User: What is the starting design, and how does it sit on its target?

The target, a DUF1311 domain-containing protein from Comamonadaceae: MNACAVRDYRAADAALNIRYREVMAELPTGPRVALRQAQREWLRRRDPACKTEARSSEGGSIWPLAFYGCLEKSTRDRTTALDAWKGRR

The starting binder: SKLEKLLDEAADNFYEDIKDLKKDDPEAIKTAKKAAKKMKKALKKAAKSPDGKKAAVKAAKKVEKEDLKSIKDIGLPMNSFLTQVEDAFELA

Predicted complex (target, then binder):
Amino acid sequence: MNACAVRDYRAADAALNIRYREVMAELPTGPRVALRQAQREWLRRRDPACKTEARSSEGGSIWPLAFYGCLEKSTRDRTTALDAWKGRR
Amino acid sequence: SKLEKLLDEAADNFYEDIKDLKKDDPEAIKTAKKAAKKMKKALKKAAKSPDGKKAAVKAAKKVEKEDLKSIKDIGLPMNSFLTQVEDAFELA
């Protein structure tokens, strides 16, 4: 169970990395700087937010499953959100 | 130089990103600290070559492959770092 959750999160992480590189390749310098900063801030917040959500969601004993599930969802949502950056000048 | 300062900042940012991401893994932090120092040296050398941006990206990826393969799940910090390296050549 926990190994599957880690594997699913790592797949989401890989997909985000691919999408990020694709979007960055199409952006001019200004938006590239802005997106890089946004991604760094998002990443800094993801893990603490998911730790808080996993603990506040009732099951301390299932914390690793809830944590990696939160990471996966947050990462996949972020991947979709990168599409909003396309075409910026 | 401005380019060298921006490349040093990129390597420092990479190390800080790893510290935040791997705060519960002191061996990963120690490995990343050594790798960031190696990156600074390699990027400074690459910045002096005729095709500096390509050389710098290649050097950074070499450090990733040789010195960071033991650290899992660092794709986001690494991609942020690589884009900072590329952008340093445009901003300088």

Advisor: The binder lays helices 1 and 4 against a helical, arginine-rich face of the target. Its Leu76 packs among the target's Leu16, Asn17, Trp42 and Leu43, while acidic binder residues pair with the surrounding positive charges. All structures and binding outcomes here are computer predictions, not measurements.

User: What happens with binder Asp17 to Tyr, Ser80 to Tyr and Gln84 to His?

Advisor: Asp17 forms a salt bridge with target Arg40, Ser80 grazes target Tyr20, Arg36 and Arg40, and Gln84 rests against target Arg36. The candidate scores below the parent sequence, the best design so far. No reliable pose emerges. Three new rings may crowd the interface, but none can be blamed individually.

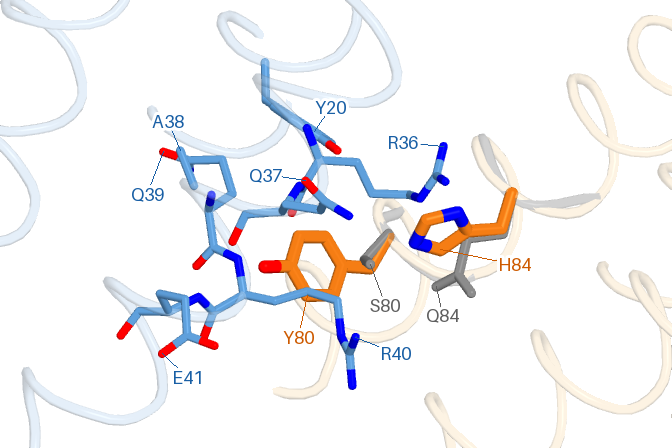
Ser80 to Tyr and Gln84 to His, overlaid on the parent's pose near target Tyr20, Arg36 and Arg40, with old side chains gray, new ones orange and target residues blue. Each close-up shows one of several predicted models, with close polar atoms joined by dashes; the text counts only contacts that most of the models share.

User: How about binder Glu86 to Phe?

Advisor: Glu86 pairs with target Arg32. The substitution is predicted to weaken binding, and the binder's placement becomes uncertain. Phenylalanine cannot balance the arginine's charge, which probably matters here.

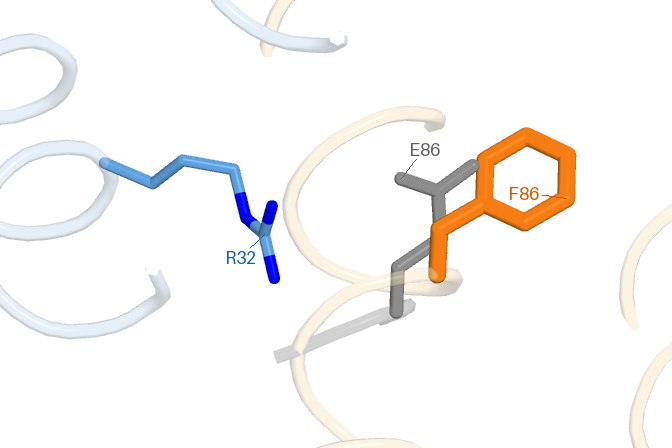
Glu86 to Phe beside target Arg32.

User: And binder Asp73 to Ala with Leu76 to Ile?

Advisor: Asp73 pairs with target Arg10 but lies near the like-charged target Asp13, and Leu76 adds to its packing a backbone hydrogen bond with target Asn17. The candidate scores about level, so the parent stays. Ala73 touches target Tyr9, while Ile76 keeps the backbone bond and trades target Trp42 for Tyr20. Binder Asn79 loses its hydrogen bond to target Asn17. Isoleucine seems a passable stand-in, and losing both attraction and repulsion at 73 may even out.

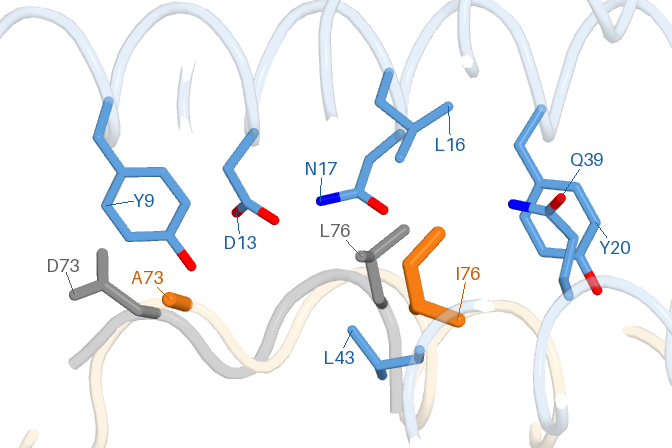
Asp73 to Ala and Leu76 to Ile near target Tyr9, Leu16, Asn17, Tyr20 and Leu43.

User: What do binder Lys5 to Glu and Leu82 to Trp do?

Advisor: Neither original residue has a lasting contact with the target. Together the substitutions are predicted to strengthen binding greatly, and this candidate becomes the parent sequence. Glu5 still makes no steady contact and Trp82 only brushes target Arg21, so the contacts do not explain the gain.

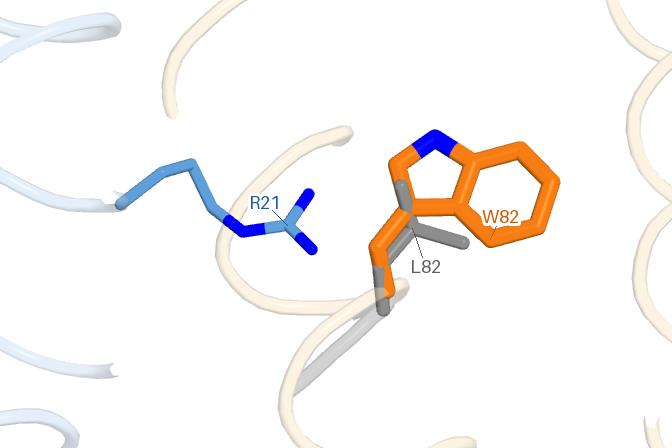
Leu82 to Trp beside target Arg21.

User: What about binder Asp17 to Tyr, Leu76 to Phe and Asn79 to Leu?

Advisor: Asp17 pairs with target Arg40, Leu76 nestles against target Leu16, Asn17 and Leu43, and Asn79 hydrogen-bonds to target Asn17 and Arg21. This candidate scores far below the parent and has no dependable pose. Lost polar contacts, a bulky ring at 76, or both could be responsible.

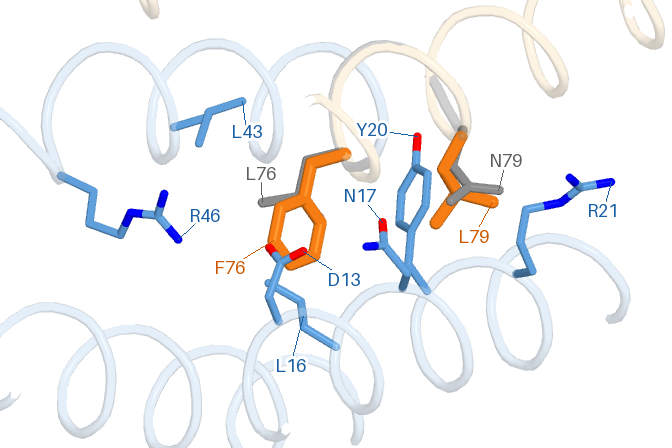
Leu76 to Phe and Asn79 to Leu, overlaid on the parent's pose near target Leu16, Asn17, Arg21 and Leu43.

User: Suppose the binder takes Leu21 to Val and Lys72 to Arg?

Advisor: Leu21 leans on target Leu43, and Lys72 just reaches target Arg10. The pair is predicted to weaken binding sharply. Val21 still meets Leu43, while Arg72 sits close to Arg10's like charge. Repulsion is a plausible cause, though the shorter valine may also pack less well.

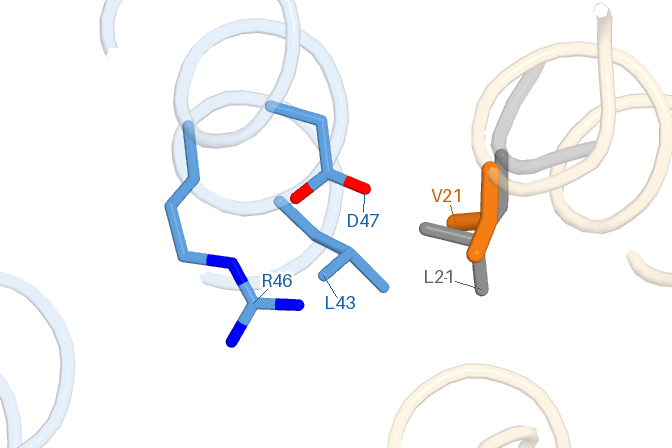
Leu21 to Val near target Leu43, Arg46 and Asp47.

User: How do binder Asp17 to Glu, Asp73 to Ile and Gln84 to Tyr fare?

Advisor: The aspartates pair with target Arg40 and Arg10 respectively, and Gln84 lies against target Arg36. The result scores well below the parent sequence. Glu17 keeps its salt bridge, Ile73 contacts target Tyr9 instead of Arg10, and Tyr84 packs against Arg36 and Arg40. An earlier candidate tolerates losing the Arg10 pairing, so the contacts offer no clear explanation.

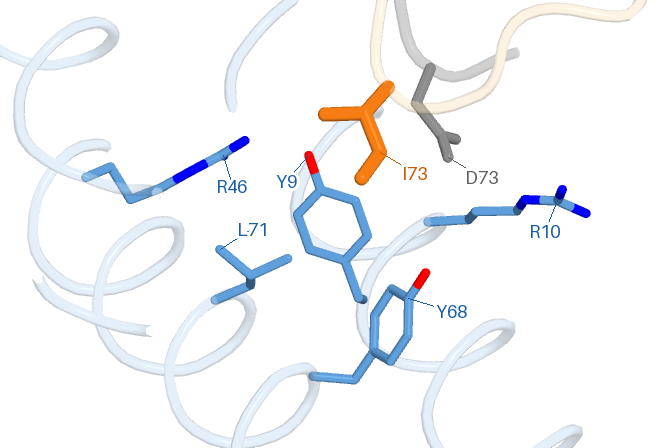
Asp73 to Ile near target Tyr9 and Arg10.

User: And binder Asp20 to Lys, Leu76 to Ala and Asn79 to Ile?

Advisor: Asp20 pairs with target Arg44, Leu76 sits against target Leu16 and Leu43, and Asn79 bonds to target Asn17 and Arg21. These substitutions are predicted to weaken binding severely, leaving no credible pose. Each is a suspect: lysine brings positive charge toward an arginine, alanine removes packing, and isoleucine's side chain cannot hydrogen-bond.

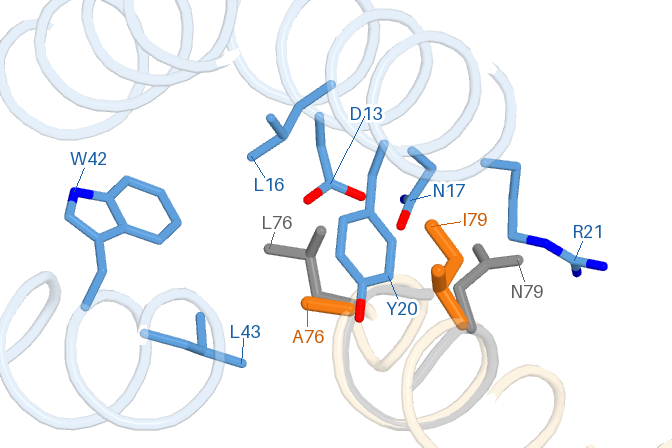
Leu76 to Ala and Asn79 to Ile, overlaid on the parent's pose near target Leu16, Asn17, Arg21 and Leu43.

User: What comes of binder Asn13 to Glu, Asn79 to Ile and Thr83 to Asp?

Advisor: Asn13 touches target Arg40, Asn79 bonds to target Asn17 and Arg21, and Thr83 rests on target Tyr20 and Met24. The candidate scores below its parent. Glu13 and Asp83 gain salt bridges to target Arg40 and Arg32, and binder Gln84 and Leu91 pick up contacts. However, Ile79 only packs, binder Leu76 loses its backbone bond to Asn17, and binder Glu86 loses Arg32. The new pairings apparently fail to make up for these losses.

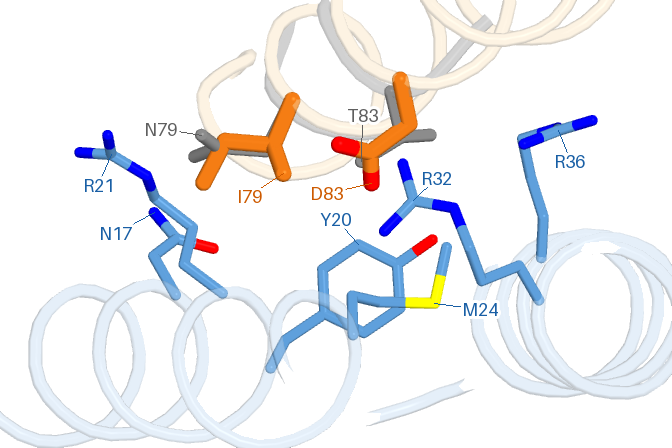
Asn79 to Ile and Thr83 to Asp near target Asn17, Tyr20, Arg21, Met24 and Arg32.

User: What does binder Leu76 to Tyr do alone?

Advisor: Leu76 lies among target Leu16, Asn17 and Leu43. Tyrosine there is predicted to weaken binding drastically, with no trustworthy pose. Its rigid, hydroxyl-tipped ring probably fits poorly in a space that suits an aliphatic chain.

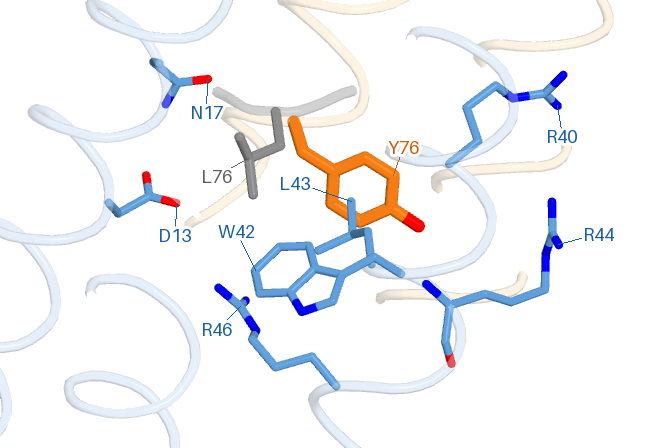
Leu76 to Tyr, overlaid on the parent's pose near target Asn17, Trp42 and Leu43.

User: And binder Asp87 to Ile?

Advisor: Asp87 forms salt bridges with both Arg32 and Arg36 of the target. This candidate scores far below the parent sequence and finds no convincing placement. A hydrophobic side chain likely leaves both arginines short of a partner.

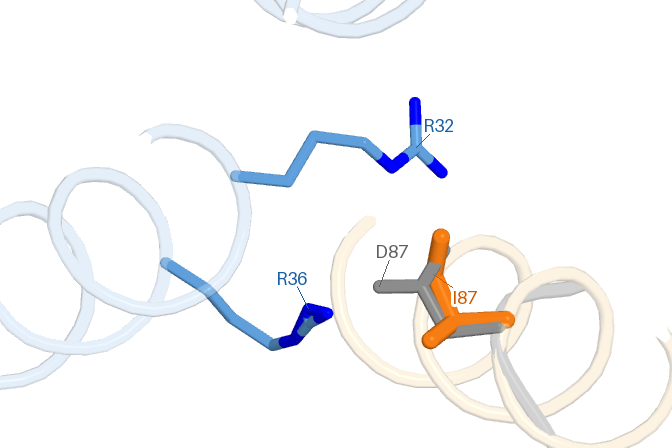
Asp87 to Ile, overlaid on the parent's pose beside target Arg32 and Arg36.

User: How about binder Leu21 to Thr with Lys72 to Arg?

Advisor: Leu21 contacts target Leu43, and Lys72 skims target Arg10. The combination is predicted to weaken binding greatly, and the pose is unresolved. Like the valine candidate, it both shortens residue 21 and introduces Arg72, so poorer packing and repulsion remain inseparable explanations.

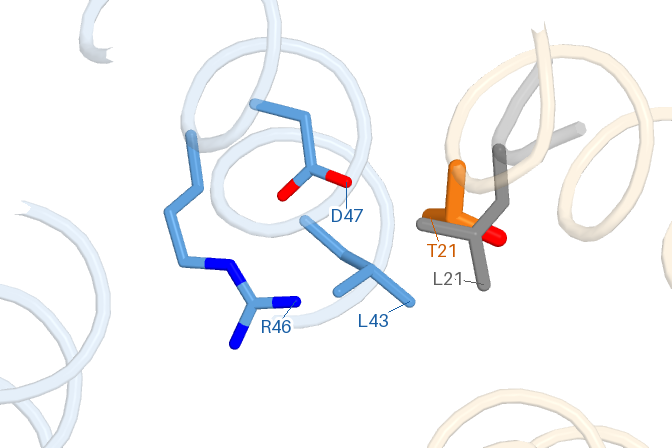
Leu21 to Thr near target Leu43, Arg46 and Asp47.

User: What happens with binder Ser80 to Leu?

Advisor: Ser80 makes only glancing contact with target Tyr20, Arg36 and Arg40. The candidate scores far above the parent sequence and replaces it. Leu80 packs against all three and target Gln39. Binder Thr83 gains a hydrogen bond to Tyr20 and contact with target Arg21, and binder Leu91 meets target Thr29. Leucine probably fills a gap lined by the tyrosine ring and the arginines' hydrocarbon stems. The earlier candidate carrying Tyr80 suggests, without proving, that bulk alone is not enough.

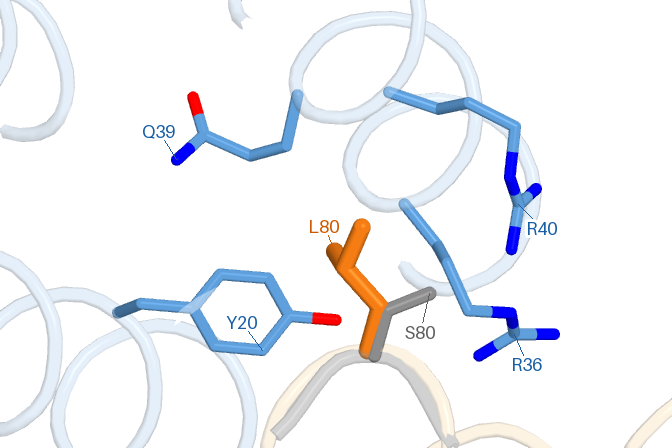
Ser80 to Leu among target Tyr20, Arg36, Gln39 and Arg40.

User: And binder Lys65 to Ala, Leu76 to Met and Trp82 to Leu?

Advisor: Lys65 has no steady target contact, Leu76 packs against target Leu16, Asn17, Trp42 and Leu43, and Trp82 brushes target Arg21. The set is predicted to strengthen binding and is carried forward. Met76 keeps the backbone bond to Asn17 and gives up Trp42 while reaching target Tyr20 and Gln39. Ala65 and Leu82 contribute little or no contact, and binder Asn79 loses its bond to Arg21. Flexible methionine may fit better, but its effect is not isolated.

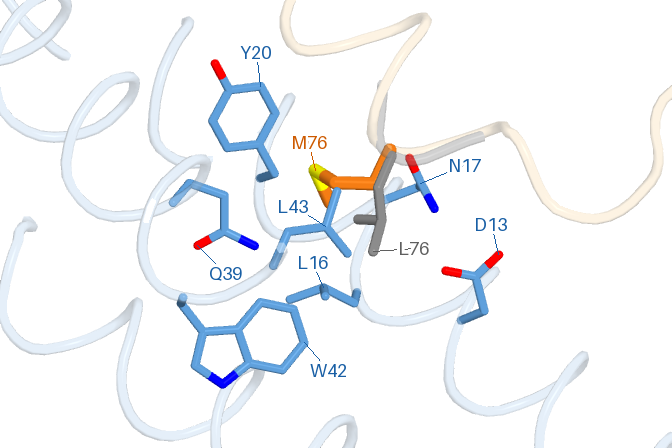
Leu76 to Met among target Leu16, Asn17, Tyr20, Gln39 and Leu43.

User: What about binder Asp17 to Arg and Gln84 to Ile?

Advisor: Both residues engage target Arg40, Asp17 through a salt bridge and Gln84 through a hydrogen bond, and Gln84 also touches target Arg36. The candidate scores far below the parent, with no settled pose. Arg17 may repel Arg40 just as Ile84 removes its other polar partner.

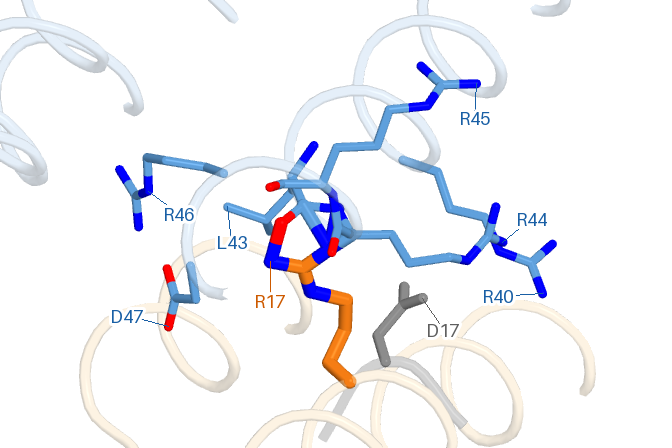
Asp17 to Arg near target Arg40, Leu43 and Arg44.

User: How do binder Asp17 to Ser and Asp20 to Ser compare?

Advisor: These aspartates pair with target Arg40 and Arg44 respectively. Predicted binding is essentially unchanged, and the parent sequence stays. The serines hardly reach the arginines, so both salt bridges appear dispensable. Earlier losses involving these positions may therefore reflect added bulk, positive charge or the accompanying substitutions.

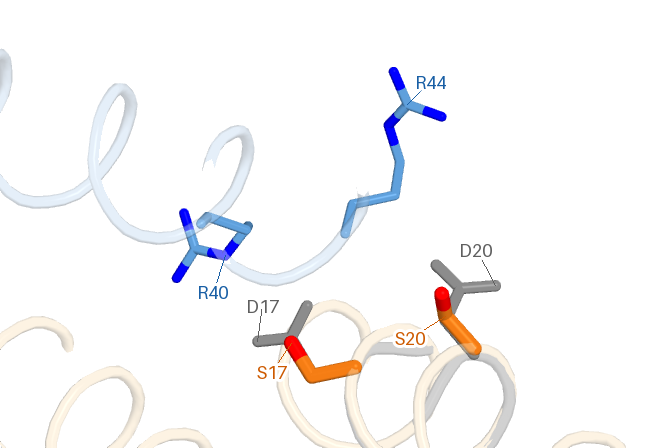
Asp17 to Ser and Asp20 to Ser beside target Arg40 and Arg44.

User: And binder Glu90 to Tyr?

Advisor: Glu90 rests against target Thr29. The candidate scores on a par with its parent and is not adopted. Tyr90 keeps that contact, while binder Asp87 loses some packing against target Arg36. This position seems tolerant, perhaps because it has no charge pairing to lose.

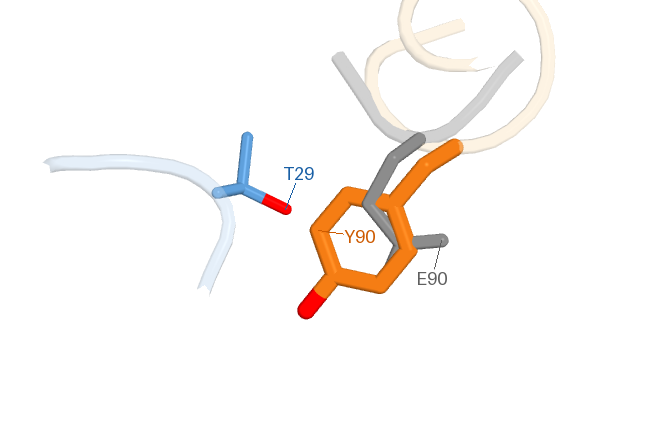
Glu90 to Tyr beside target Thr29.

User: Which design is best overall?

Advisor: It carries binder Lys5 to Glu, Lys65 to Ala, Leu76 to Met and Ser80 to Leu, with position 82 back to leucine. It scores far above the start, and its interface is predicted with confidence.

Its sequence: SKLEELLDEAADNFYEDIKDLKKDDPEAIKTAKKAAKKMKKALKKAAKSPDGKKAAVKAAKKVEAEDLKSIKDIGMPMNLFLTQVEDAFELA

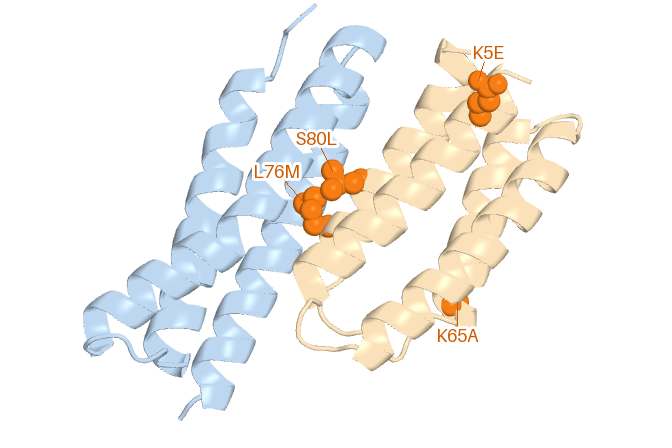
The final complex, with the target pale blue, the binder pale orange and side chains that differ from the start as orange spheres.

User: So what does this target want from a binder?

Advisor: The predictions favor aliphatic packing from helix 4, flanked by acidic residues. Binder Leu80, against target Tyr20, Arg36, Gln39 and Arg40, gives the clearest single gain. Binder position 76, beside target Leu16 and Leu43, suits methionine, leucine or apparently isoleucine, and disfavors tyrosine. Binder Asp87 and Glu86 are best kept acidic, facing target Arg32 and, for Asp87, Arg36 too.

Less certainly, the predictions favor keeping the binder's Asn79 and Gln84 for hydrogen bonding and its Leu21 for packing. Binder positions 17 and 20 accept serine, and 90 accepts tyrosine. Avoid aromatic rings in the packed center, hydrophobic replacements at 86 and 87, and probably new arginines or lysines facing the target's arginines.